Scientist: The target is the organic solvent tolerance-like N-terminal domain-containing protein from bacteria.

Target sequence: MISWKLMFYKLLFLILFPLSAFAQEYEITSENIEINTDLNTISYENKVFFSSENIKFSADELKLNQNNDSFTAIGTPIKITFFDGSEFIEGEAEIIQIDSEKLVLSKNVSVIKSGNKINSEKMVVKLKKNDKS

Starting nanobody: QVQLVESGGGLVQPGGSLRLSCAASGSISSLNIMGWYRQAPGEQRESVASMNRDGDTTYADSVKGRFTISRDNAKNTVALQMNSLKPEDTAVYYCHAITIVGADLYQYWGQGTQVTVSS

Colleague: All structures and effects here are a structural model's predictions, plausible but untested by experiment.

Scientist: Numbering each chain sequentially, the first step is I98L in the binder's CDR3, where I98 rests against target I95. What does leucine do?

Colleague: It is expected to reduce affinity sharply, and no reliable binding arrangement emerges. Leucine is the same size but branches farther from the backbone, so shape probably matters here. I98 stays.

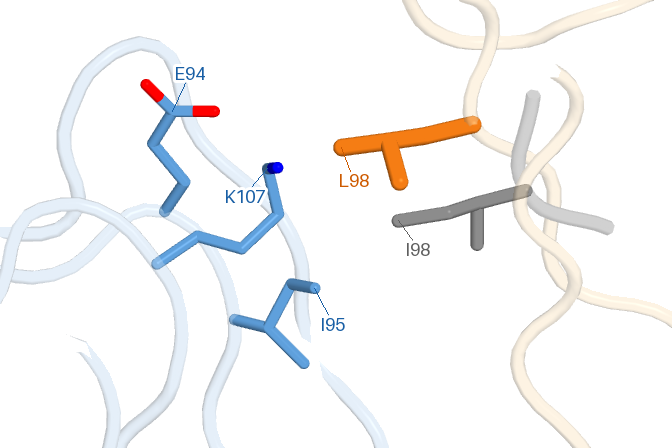
Binder I98L is shown with the old side chain gray, the new one orange, and target E94, I95 and K107 blue. These views use one predicted model apiece and draw its polar contacts as dashes; only those that persist from model to model count as bonds in the text.

Scientist: What about I98M, at the same contact with target I95?

Colleague: A large loss of affinity is predicted again, with the binder's placement uncertain. Methionine is hydrophobic but flexible, which suggests that this site prefers isoleucine's compact, beta-branched shape. The starting design stands.

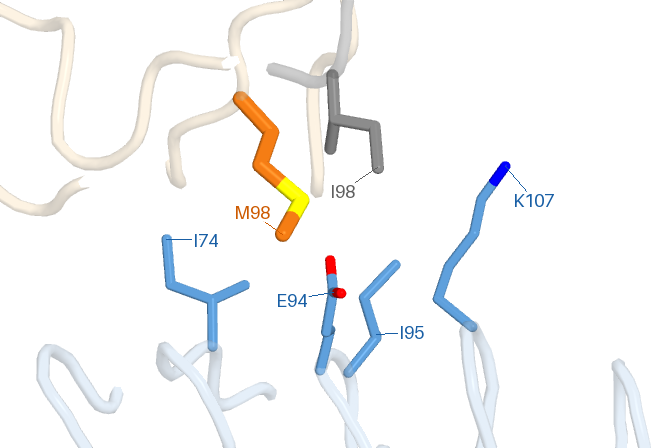
Binder I98M is shown with target I74, E94, I95 and K107.

Scientist: Next is R53K+L105V. Binder R53 in CDR2 forms salt bridges with target E45 and E61, close to target K63, while binder L105 in CDR3 touches target I95.

Colleague: The pair is expected to reduce affinity greatly and is dropped. No dependable complex forms. Both side chains get shorter and may no longer reach their partners, but their effects cannot be separated.

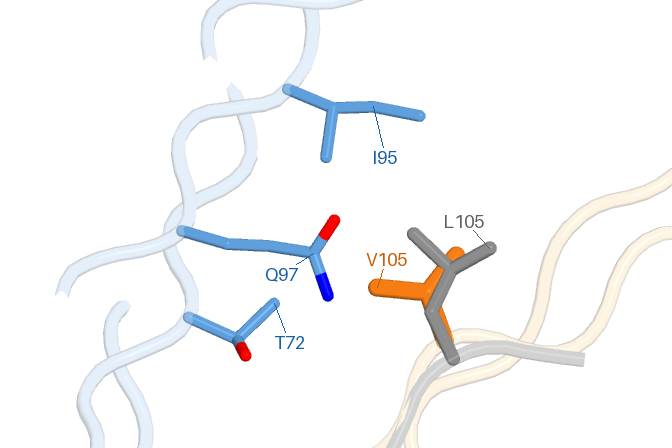
Binder L105V is shown with target T72, I95 and Q97.

Scientist: And A103S in CDR3? The alanine's backbone hydrogen-bonds to target T72.

Colleague: Predicted affinity is about the same, so alanine stays. Serine keeps that bond and adds packing and a hydrogen bond with target S70. The new bond may only repay the cost of taking the hydroxyl out of water.

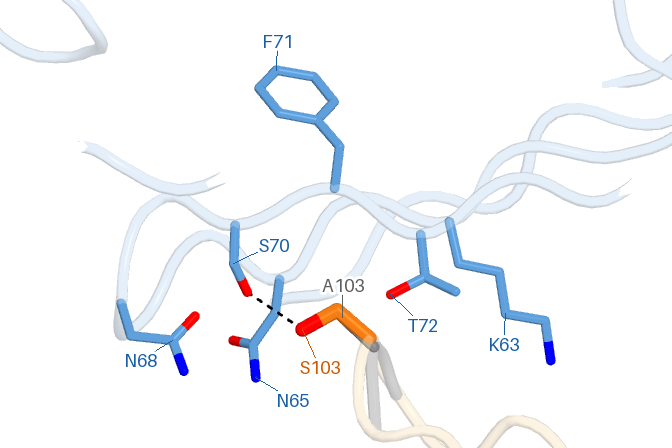
Binder A103S is shown with target residues including S70, F71 and T72.

Scientist: R53L+T58S changes CDR2 twice. Binder R53 pairs with target E45 and E61, and binder T58 lies against target E94.

Colleague: Affinity is expected to fall steeply, so neither is kept. The binder has no clear placement. Leucine cannot form salt bridges and serine lacks threonine's methyl group, so either loss could be responsible.

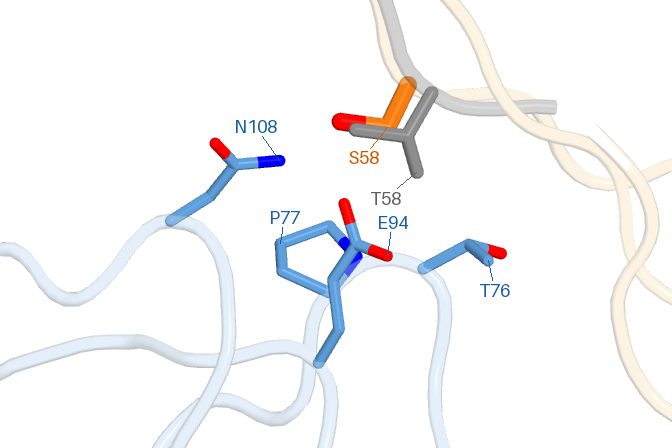
Binder T58S is shown with target T76, P77, E94 and N108.

Scientist: How does S50N fare? This CDR2 serine hydrogen-bonds to target E94.

Colleague: It is expected to reduce affinity severely, leaving no convincing bound structure. Asparagine can also make hydrogen bonds, but its larger amide may not fit where the hydroxyl does. S50 remains.

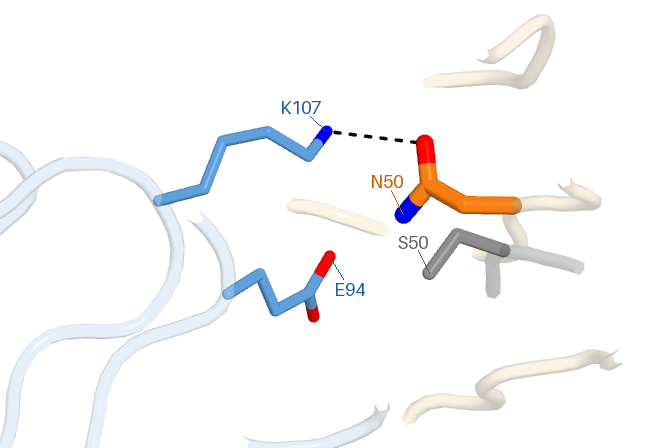
Binder S50N is shown with target E94 and K107.

Scientist: Then comes D56S+T57V in CDR2. Binder D56 touches target T76 and sits near target D60, while binder T57 only grazes T76.

Colleague: This pair is expected to enhance affinity and gives the best design so far. S56 still touches T76, and V57 makes no lasting contact. Elsewhere, binder A103 meets target N65, and binder D54 comes near target D60. Removing the repulsion between D56 and D60 plausibly helps, though neither substitution is tested alone.

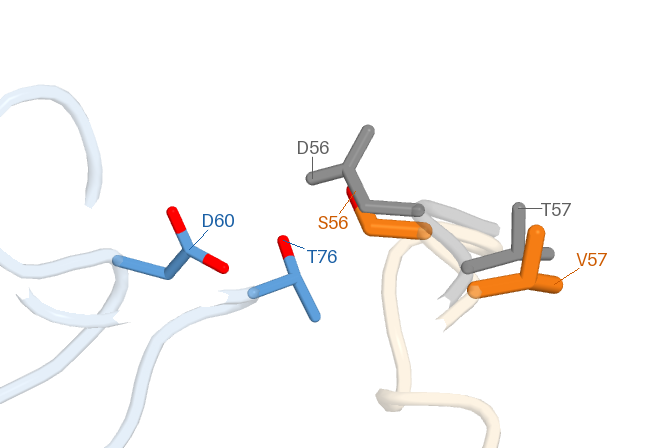
Binder D56S+T57V is shown with target D60 and T76.

Scientist: On that background, what does T58V do to the threonine lying against target E94?

Colleague: Predicted affinity rises, and V58 is carried forward. It touches target T76 as well as E94. Valine keeps threonine's branched shape but swaps the hydroxyl for a methyl, which probably suits the carbon portions of those side chains.

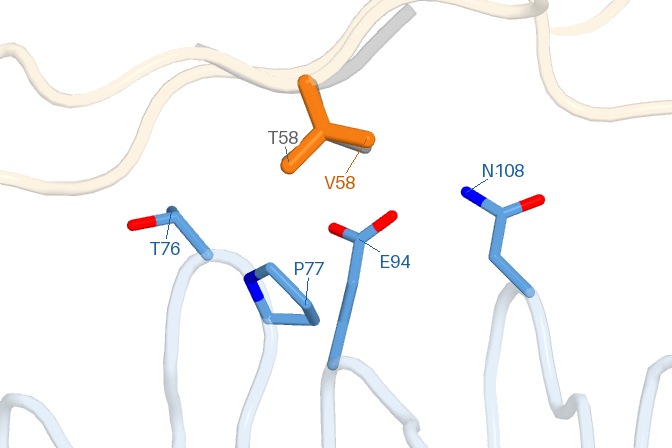
Binder T58V is shown with target T76, P77, E94 and N108.

Scientist: A103S now returns on this design, where the alanine still has its backbone bond to target T72.

Colleague: No real change in affinity is expected, and A103 stays. Serine retains the bond, hydrogen-bonds to target S70, and touches both S70 and F71. Extra contacts at this position apparently bring little net benefit.

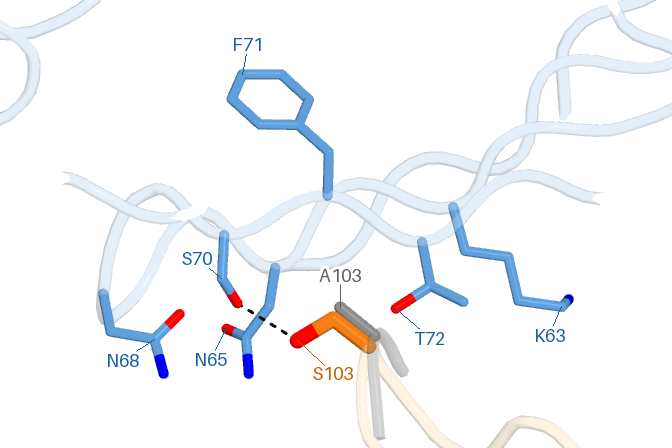
Binder A103S is shown with target residues including N65, S70, F71 and T72.

Scientist: What about L105R? The leucine currently leans on target I95 and Q97.

Colleague: A large drop in affinity is predicted, so leucine is retained. The binder no longer docks reliably, perhaps because a charged group is costly to bury beside the hydrophobic I95.

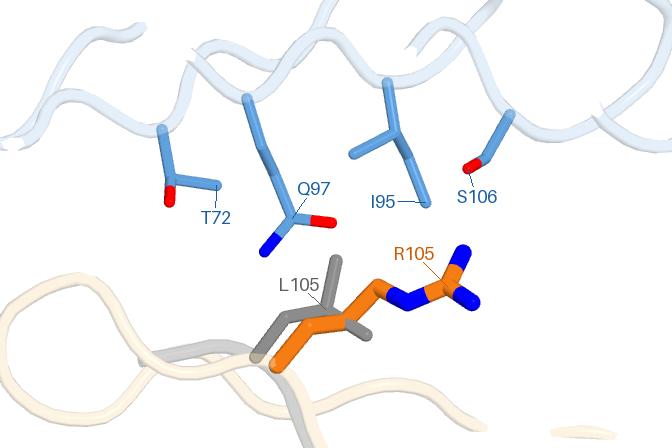
Binder L105R is shown with target T72, I95, Q97 and S106.

Scientist: Next is I100F in CDR3, where isoleucine contacts target K63 and T72.

Colleague: Phenylalanine is expected to enhance affinity and joins the best design so far. It keeps both contacts and also reaches target E61 and I74, so the broad ring probably covers these strands more fully. Binder N32 gains contact with target I74, and binder Y37 and S50 gain interactions with target K107, although binder A103 loses its backbone bond to T72.

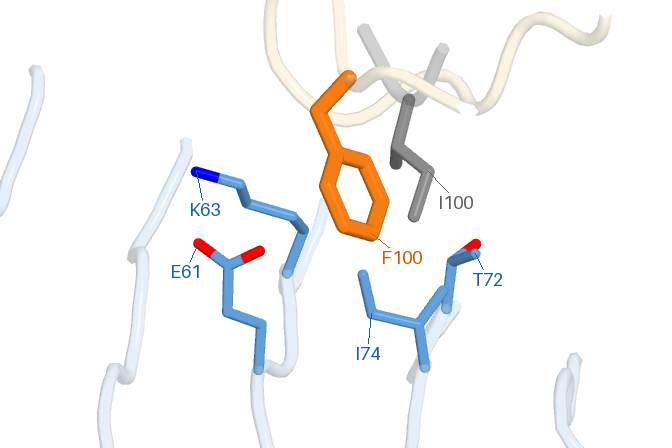
Binder I100F is shown with target E61, K63, T72 and I74.

Scientist: And F100M, replacing the ring that spans target E61, K63, T72 and I74?

Colleague: That is expected to reduce affinity, so F100 stays. Methionine touches the same residues. Binder A103 regains its bond to T72 and meets K63 but leaves target T41, while binder H96 loses target K107. The contacts alone don't explain the result; a rigid, flat ring may simply fit better.

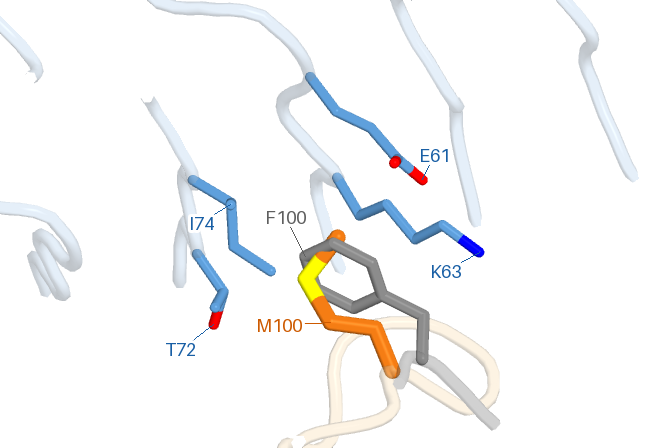
Binder F100M is shown with target E61, K63, T72 and I74.

Scientist: What happens with N52I? This CDR2 asparagine hydrogen-bonds to target D60 and touches target T76.

Colleague: Predicted affinity falls a long way, and the bound arrangement becomes uncertain. Isoleucine cannot supply that hydrogen bond and may leave the D60 carboxylate against a nonpolar group. N52 is kept.

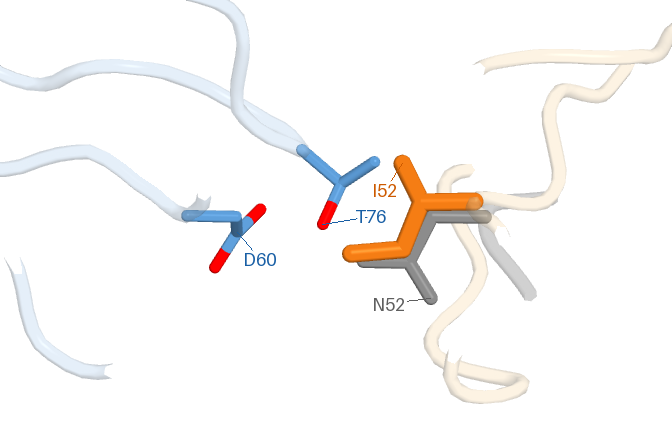
Binder N52I is shown with target D60 and T76.

Scientist: How about F100G, again at the ring lying across target E61, K63, T72 and I74?

Colleague: Glycine is expected to reduce affinity greatly and is discarded. It only brushes E61 and I74. Binder Y37 also loses its hydrogen bond to target K107, and binder A103 leaves target T41. Lost packing, possibly with a floppier loop, is the likely cause.

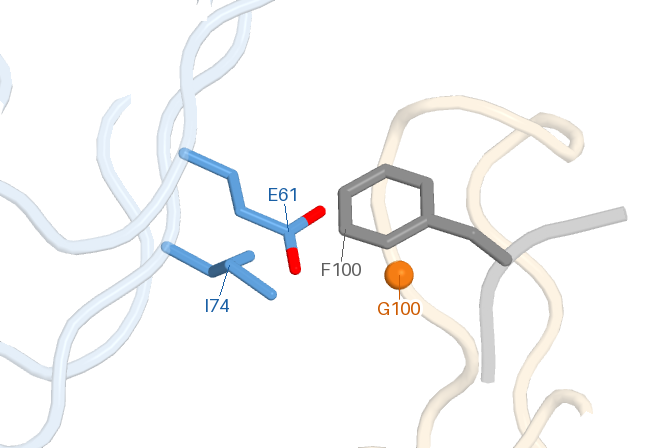
Binder F100G is shown with target E61 and I74, with the old binder overlaid on the new pose.

Scientist: N32R is in CDR1. The asparagine hydrogen-bonds to target E61 and rests on target I74.

Colleague: Enhanced affinity is expected, and R32 is adopted. It lies against both residues and forms a salt bridge with E61. That attraction seems to outweigh the nearby positive charge of target K63 and the loss of binder Y37's hydrogen bond to target K107.

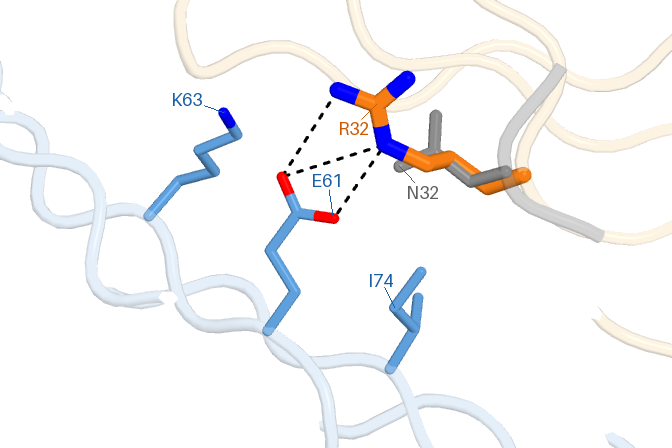
Binder N32R is shown with target E61, K63 and I74.

Scientist: What of S56A+L105R? Binder S56 now just skims target T76, and binder L105 contacts target T72 and I95.

Colleague: Together they are expected to reduce affinity sharply, so neither is kept. Both new residues have the same contacts as before. Binder D61 gains a hydrogen bond to target N119, and binder H96 loses target K107. Since L105R alone is damaging on an earlier design, charge beside I95 is the likelier cause, though S56A could contribute.

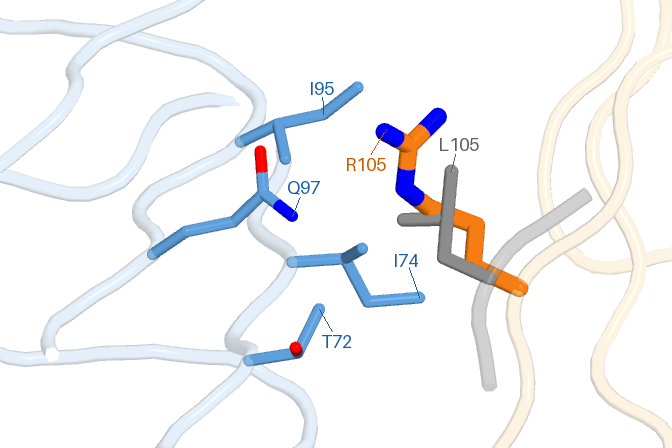
Binder L105R is shown with target T72, I74, I95 and Q97.

Scientist: Now take D54G+V58I in CDR2. Binder D54 has no stable target contact, while binder V58 touches target T76, P77, E94 and N108.

Colleague: This step is expected to enhance affinity, and both substitutions are kept. G54 also lacks a stable contact, and I58 touches T76, P77 and E94 but not N108. Binder Y37 regains its bond to target K107, and binder S56 settles against T76. Binder R32 and I33 lose packing with target E61 and I74, respectively, and binder N52 loses a hydrogen bond to T76. These mixed changes give no clear explanation. Isoleucine may fill its site better, or removing an acid may help near target D60.

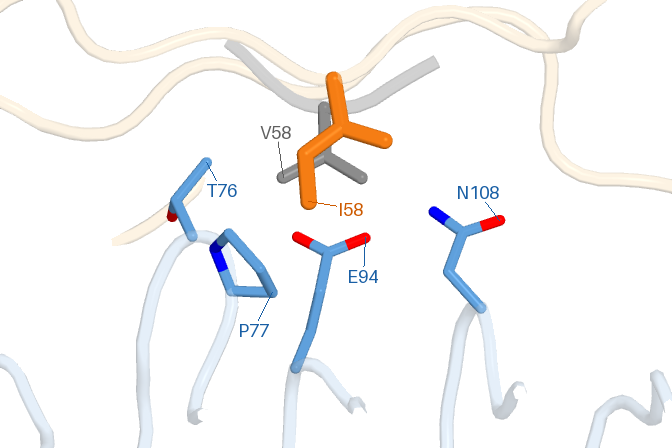
Binder V58I is shown with target T76, P77, E94 and N108.

Scientist: Which design is best overall?

Colleague: The one carrying N32R+D54G+D56S+T57V+T58I+I100F. Its interface is modelled with confidence, and its predicted affinity is far above that of the starting nanobody.

Final sequence: QVQLVESGGGLVQPGGSLRLSCAASGSISSLRIMGWYRQAPGEQRESVASMNRGGSVIYADSVKGRFTISRDNAKNTVALQMNSLKPEDTAVYYCHAITFVGADLYQYWGQGTQVTVSS

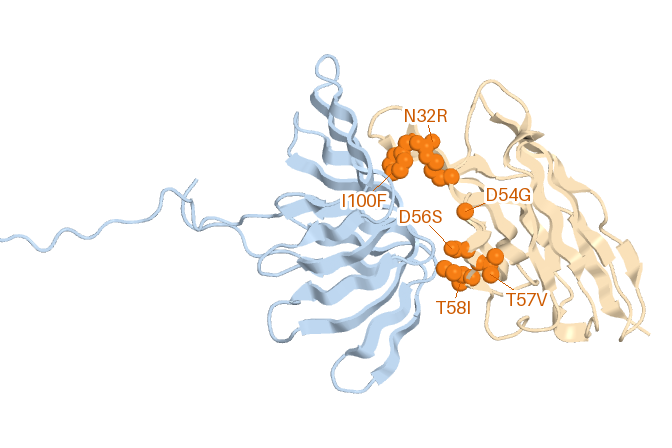
The whole final complex is shown with the target pale blue, the binder pale orange, and side chains that differ from the start as orange spheres.

Scientist: So what does this target want from a binder?

Colleague: The predictions favor well-shaped hydrophobic side chains on its strands. That means an aromatic ring at binder position 100 across target E61, K63, T72 and I74, with binder I98 and L105 against target I95. Binder position 58 prefers a nonpolar, beta-branched residue beside target T76, P77 and E94.

Around these, they favor matched polar partners: binder R32 for target E61, binder N52 for target D60, and the small binder S50 for target E94 and K107. Framework Y37 bonds to target K107 and E121, though no step varies it.

They disfavor leucine or methionine at binder position 98, methionine or glycine at 100, arginine at 105, asparagine at 50 and isoleucine at 52, while serine at 103 offers no clear gain. Keeping binder R53 and avoiding acids at 54 and 56 also look favorable, but that evidence comes only from paired substitutions.